# Mutating a minibinder against a MarR protein

The target is the multiple antibiotic resistance protein MarR from Ascidiaceihabitans: MIGSDYPMHDSDPFAPLLNEDAFDKNFNIRVLRLASSLSTILQRSTLRDSNVTTQEYRILISIARHGAGHLRAISRKASMDAAHASRTMKAMQSKGWLDRNPDPTDKRLAVFSMTDQGRTAFMQVYPAAAKLSDDFSKLFTEDEVHHLCDMLDRARAYAATRLDDAGPAET

The starting binder has 65 residues: PQYTREQAEKARDRLERMYDEKKAEREAAVAAGGEDDDQAFFARKEMDFLLQWIAMVVQYLEAQQ

Predicted complex (target, then binder):
Amino acid sequence: MIGSDYPMHDSDPFAPLLNEDAFDKNFNIRVLRLASSLSTILQRSTLRDSNVTTQEYRILISIARHGAGHLRAISRKASMDAAHASRTMKAMQSKGWLDRNPDPTDKRLAVFSMTDQGRTAFMQVYPAAAKLSDDFSKLFTEDEVHHLCDMLDRARAYAATRLDDAGPAET
Amino acid sequence: PQYTREQAEKARDRLERMYDEKKAEREAAVAAGGEDDDQAFFARKEMDFLLQWIAMVVQYLEAQQ
Repeated sequence: MIGSDYPMHDSDPFAPLLNEDAFDKNFNIRVLRLASSLSTILQRSTLRDSNVTTQEYRILISIARHGAGHLRAISRKASMDAAHASRTMKAMQSKGWLDRNPDPTDKRLAVFSMTDQGRTAFMQVYPAAAKLSDDFSKLFTEDEVHHLCDMLDRARAYAATRLDDAGPAET
Repeated sequence: PQYTREQAEKARDRLERMYDEKKAEREAAVAAGGEDDDQAFFARKEMDFLLQWIAMVVQYLEAQQ
């Protein structure tokens, strides 16, 4: 009657798919849509009349916050795939915004740093971008912002473990 | 839990409409900002999720035969 060879009682994997709002309420979709909205605002209002693209801004702020580094470290901190980050950083180097130097401890690797021209380009857009971020933070209490950031950090840490399990991306 | 074939077909049709709408958004973003445009990128990612969800509903419908 009931025994160990019955495949009993899984949670229904299809119930969320059949709910009218399920896709729109999915955590991954909500995060993706927020990222899209924030990127649009940055592009449309902060960067529109500048020669700094959204991707270039992500790289500049990553270097401003974390310092000079290798392509992989910068791309991870900028949340860009490595191929896209490489193309963007080469363009930024051609604009004179980044320097590329050999790593003194491993000459096969390059270290990218921000030039004076790169700092100038960054400072033309950073104050407006920082104000936008500050304005969004004012939607919440300090405790709510802290809790939200902790939850996002946990989600990113989990994602990092899954990417390690999936193997390195192609260069 | 039992779901009718009609309920699953409605879900598939709704998801397919959402996919078509997002595809149009991606095409407009590419026309305005090129293949590397951020909005084109985000639209493509949402389309990928929609295709995964559609595939799951289709598999459910095939299992109902």

The site is largely helical. A hydrophobic patch, including the target's Phe14, Leu17, Leu18, Phe23, Ile29 and Leu32, lies beside polar and charged residues such as Arg33, Ser39, Thr40, Gln55 and Arg58. The binder covers it with two helices and nearby loops.

All structures and binding changes here are computed predictions, not observations. Each round mutates the best design so far, called the parent.

## Round 1: Q39V, F42Q and E46D

Judged against the parent, this variant's predicted hold on the target is far looser. In the binder's second helix, Gln39 originally hydrogen-bonds to the target's Ser36 and Thr40, Phe42 rests on Leu32 and its neighbours, and Glu46 forms a salt bridge with Arg33. The variant has no reliable pose, and the mutations cannot be separated.

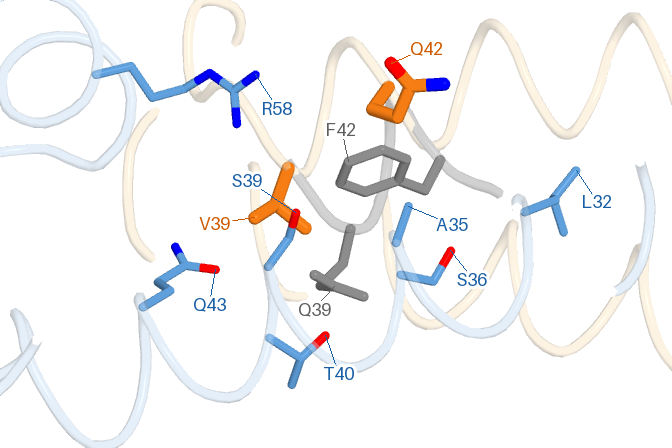
Q39V and F42Q near the target's Leu32, Ser36 and Thr40, with old side chains gray, new ones orange and target residues blue. In every panel, a dashed line is a polar contact in that particular model; the description keeps to bonds found in a majority of the models.

## Round 2: D38E, A55G and Y60R

In silico, affinity improves, and this variant becomes the parent. The binder's longer Glu38 keeps aspartate's links to the target's Ser39 and Arg58, loses the hydrogen bond to Gln55 and reaches Thr54. The binder's Arg60 lies against the target's Phe14, as tyrosine did, and adds a salt bridge to Asp12. Position 55 makes no lasting contact either way. The added charge pair may help, but no mutation is isolated.

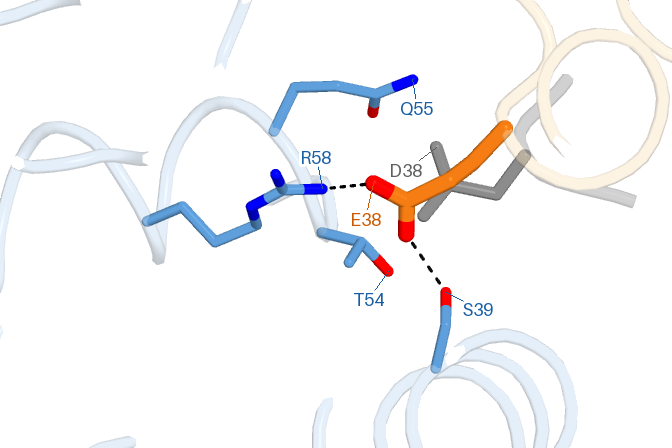
D38E beside the target's Ser39, Thr54, Gln55 and Arg58.

## Round 3: M18V

With M18V, the modelled association deteriorates. Met18, in the binder's first helix, touches the target's Phe23, while valine makes no consistent contact. The shorter, branched side chain probably cannot reach the ring.

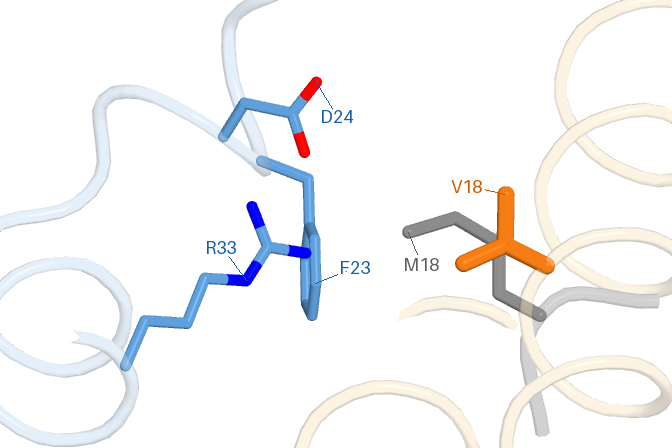
M18V near the target's Phe23, Asp24 and Arg33.

## Round 4: R60K

The predicted interaction is essentially unaffected by R60K, so the parent stays. The binder's lysine preserves the salt bridge to the target's Asp12 but gives up packing on Phe14, suggesting that this packing adds little.

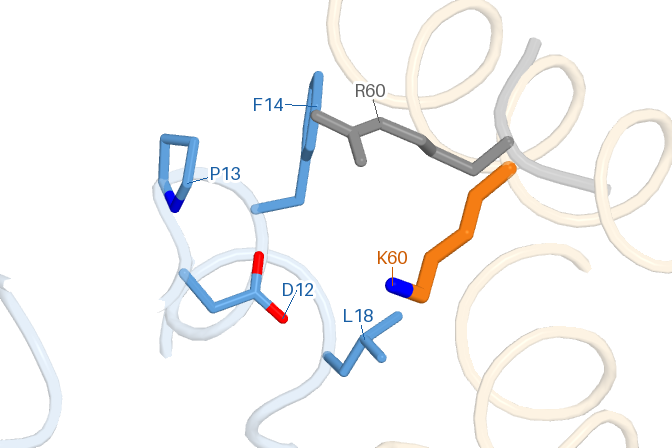
R60K near the target's Asp12 and Phe14.

## Round 5: Q2E, E46D and L50Y

These mutations greatly weaken predicted binding. In the parent, Gln2 touches the target's Asp10, while the binder's Glu46 and Leu50 meet the target's Phe23. No dependable pose emerges for the variant. E46D appears in round 1 too, and a shorter acid might miss the target's Arg33, but it is never tested alone.

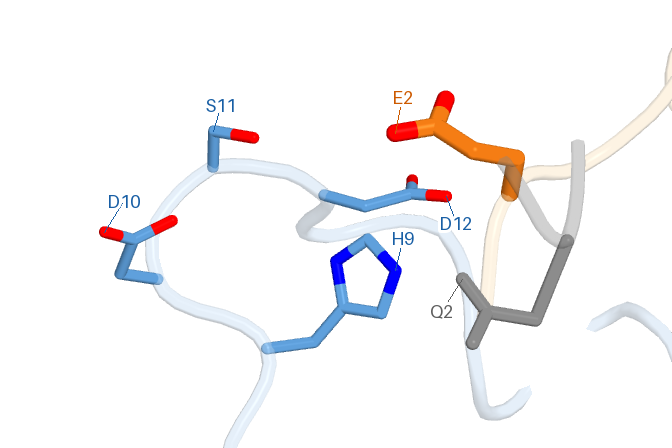
Q2E near the target's His9, Asp10 and Asp12.

## Round 6: Q39L

Q39L diminishes computed affinity. The binder's Gln39 hydrogen-bonds to the target's Ser36 and Thr40, whereas leucine lies against Ser39, Thr40 and Gln43. An aliphatic group may suit this polar surface poorly, though the contacts do not settle the cause.

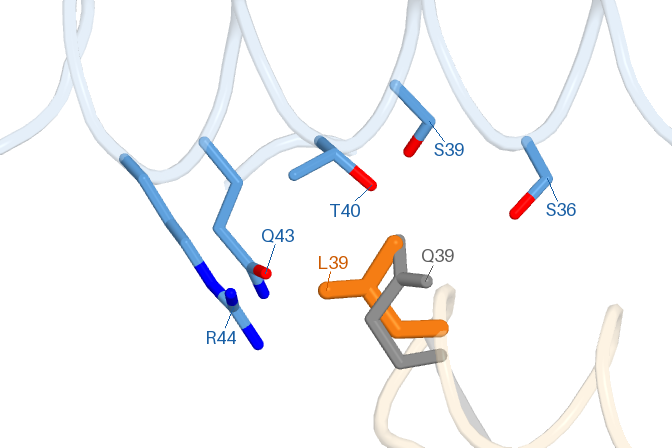
Q39L among the target's Ser36, Ser39, Thr40 and Gln43.

## Round 7: E46W

Compared with the parent, the E46W variant's predicted hold is much looser. The binder's Glu46 both touches the target's Phe23 and pairs with Arg33. Tryptophan is bulky and cannot supply that charge pair, although with no trustworthy pose its actual placement is unknown.

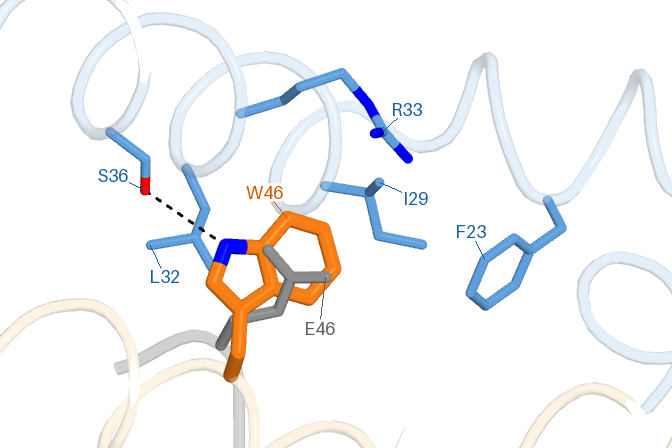
E46W near the target's Phe23, Leu32 and Arg33.

## Round 8: Q7R

In silico, the Q7R variant's affinity is on par with the parent's, and the mutation is not kept. The binder's Gln7 has no steady partner. Arginine reaches the target's Leu18 and hydrogen-bonds to Asn19 and the Ala15 backbone. Extra contacts need not pay, perhaps because fixing a flexible side chain costs entropy.

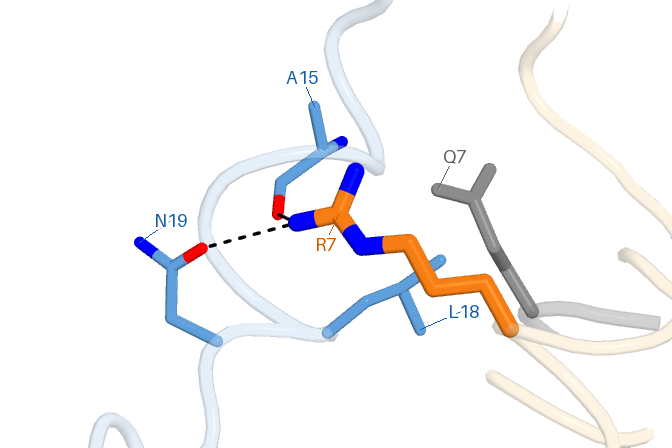
Q7R beside the target's Ala15, Leu18 and Asn19.

## Round 9: A11S

With A11S, the computed association worsens. Ala11, in the binder's first helix, sits against the target's Leu18. Serine trades this for a hydrogen bond to the target's Leu17 backbone, which may not repay stripping water from a hydroxyl beside leucines.

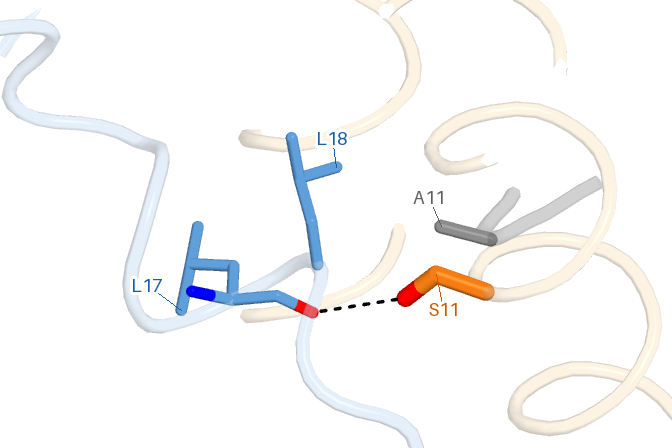
A11S beside the target's Leu17 and Leu18.

## Round 10: E46A

The predicted interaction suffers badly with E46A. Alanine only grazes the target's Leu32, losing glutamate's contacts with Phe23 and Arg33. Since small and large replacements both fare poorly, glutamate's combination of reach and charge probably matters at this binder position.

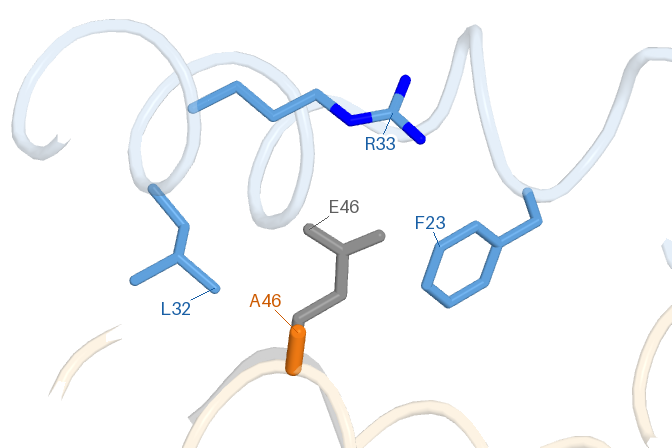
E46A near the target's Phe23, Leu32 and Arg33.

## Round 11: L50Y

L50Y sharply weakens modelled binding. Like leucine, the tyrosine meets the target's Phe23, and it adds a hydrogen bond to Arg33. However, the binder's Glu46 loses contact with the target's Phe23, and the binder's Phe49 with the target's Asn28. The larger ring may crowd its neighbours. This mutation alone could account for round 5.

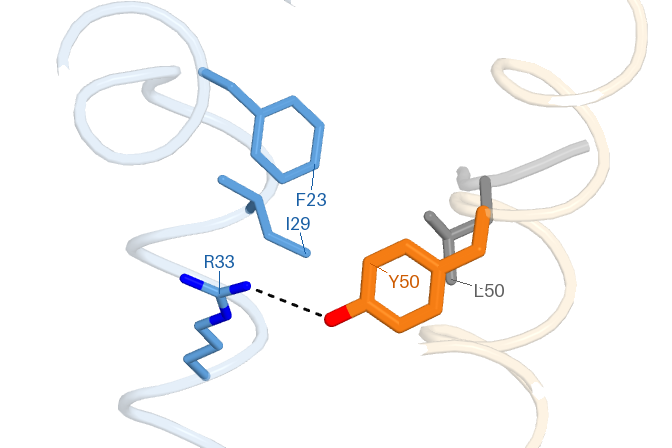
L50Y beside the target's Phe23, Ile29 and Arg33.

## Round 12: A11L, D36S and F42S

Together, these mutations greatly diminish predicted affinity. The binder's Leu11 extends beyond the target's Leu18 to Asn19, Glu20 and Phe23. The binder's loop residue 36, now serine, loses its contact with the target's His84 and its salt bridge to Arg87. The binder's Ser42 only brushes the target's Ser36, where phenylalanine also covered Leu32, Ala35 and Ser39. These losses plausibly outweigh the gains, though each mutation's share is unknown.

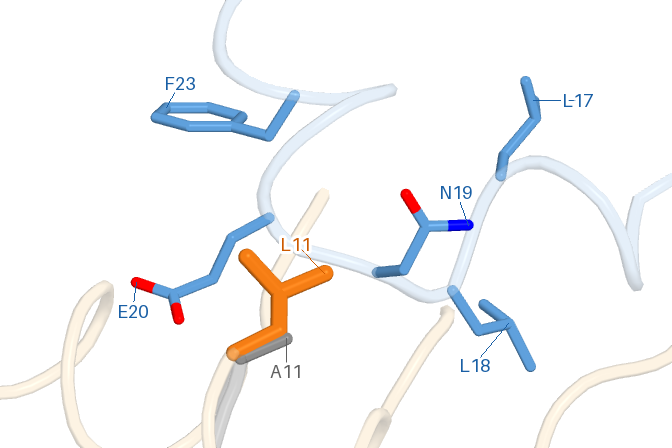
A11L near the target's Leu18, Glu20 and Phe23, with the old binder laid onto the new pose.

## Round 13: Y3W, A8F and E38V

Against the parent, this variant's computed hold is far looser. The binder's Trp3 and Phe8 broaden contact around the target's Leu18, reaching Asp12 and Phe14 respectively. The binder's Val38, however, loses glutamate's hydrogen bond to the target's Ser39 and salt bridge to Arg58. The missing acid is a likely contributor, but the added rings could also disturb the fit.

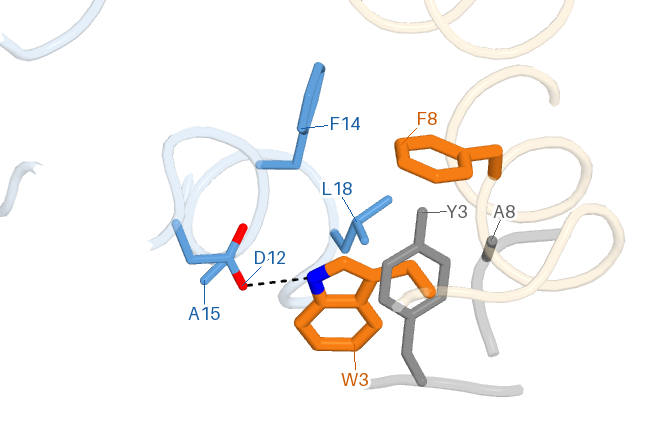
Y3W and A8F near the target's Asp12, Phe14, Ala15 and Leu18.

## Round 14: F49R

In silico, the F49R variant's affinity declines steeply. Phe49, in the binder's second helix, nestles against the target's Phe23, Asn28 and Ile29. Burying a charge in this mostly nonpolar patch is probably costly, though the variant yields no credible pose to inspect.

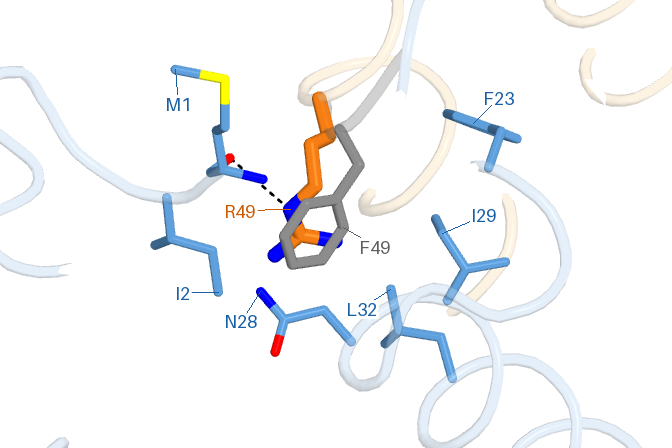
F49R near the target's Phe23, Asn28, Ile29 and Leu32.

## Round 15: R14P, M18L and E38L

With these mutations, the predicted association deteriorates severely. The parent's Arg14 hydrogen-bonds to the target backbone from Leu18 to Glu20. Proline cannot do this and tends to break helices. The binder also exchanges Met18, which touches the target's Phe23, and loses the acid facing Arg58. The pose is uncertain, and no single cause can be assigned.

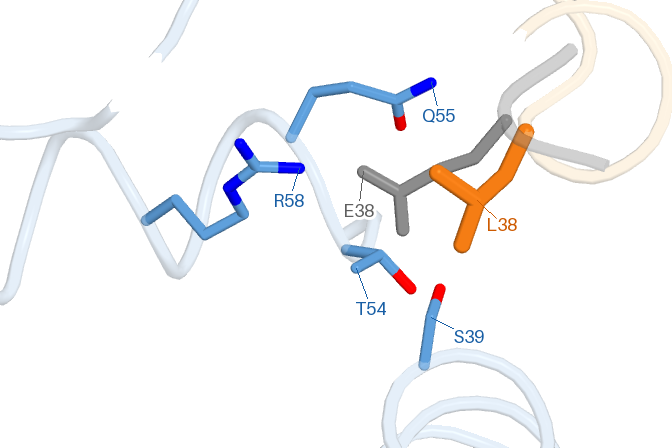
E38L near the target's Ser39, Thr54 and Arg58, with the variant laid onto the earlier design's pose.

## Round 16: Q39Y

The modelled interaction benefits from Q39Y, and this variant becomes the parent. Glutamine's side-chain hydrogen bonds disappear, and the binder's Tyr39 bonds through its backbone to the target's Thr40. The preceding binder loop changes partners: Asp36 leaves the target's Gln55, His84 and Arg87 for Gln43, while the binder's Asp37 pairs with the target's Arg44. This rearrangement may explain the gain. It also suggests that losing glutamine's hydrogen bonds does not by itself explain round 6.

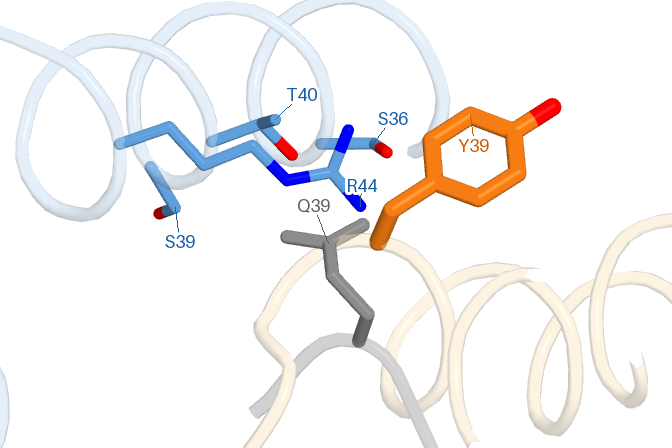
Q39Y near the target's Ser36, Thr40 and Arg44.

## Round 17: D37Q, K45I and V57W

These mutations greatly weaken predicted binding. The binder's Gln37 loses the salt bridge to the target's Arg44, while Ile45 touches the target's Leu32 as lysine did. The binder's Trp57 spreads beyond the target's Phe14 onto Leu17 and Leu18. The pose shifts, and the binder's Ala11 loses contact with the target's Leu18. Lost charge, added bulk or both could be responsible.

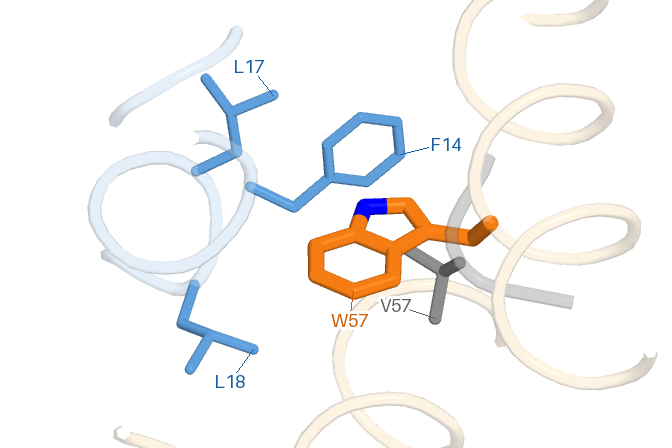
V57W beside the target's Phe14, Leu17 and Leu18.

## The resulting design

The best design comes from round 16 and carries D38E, Q39Y, A55G and Y60R: PQYTREQAEKARDRLERMYDEKKAEREAAVAAGGEDDEYAFFARKEMDFLLQWIGMVVQRLEAQQ

Its predicted binding is far better than the starting binder's, and its interface is modelled with confidence.

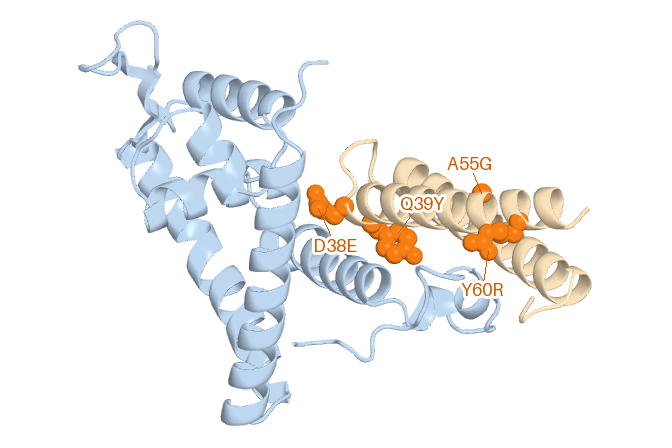
The final complex, with the target pale blue, the binder pale orange and side chains that differ from the start as orange spheres.

## What this target wants

The predictions favor a closely fitted nonpolar core around the target's Phe23. The binder supplies a long side chain at Met18, an aromatic ring at Phe49 and a moderately sized one at Leu50, alongside Leu15 and Trp53, which are never mutated. The binder's Ala11 suits the target's Leu18, and its Phe42 covers the surface around the target's Leu32.

Around this core, they favor complementary charges. The clearest case is the binder's Glu46 against the target's Arg33. Less directly supported are binder acids at 37 and 38, facing the target's Arg44 and Arg58, and arginine or lysine at 60, facing its Asp12. At binder position 39, tyrosine does better than glutamine or leucine.

The changes to avoid in the binder are shortening Met18, enlarging Leu50, replacing Glu46, and putting a hydroxyl at 11 or a charge at 49. New contacts alone are a poor guide, because they can come at the expense of existing ones.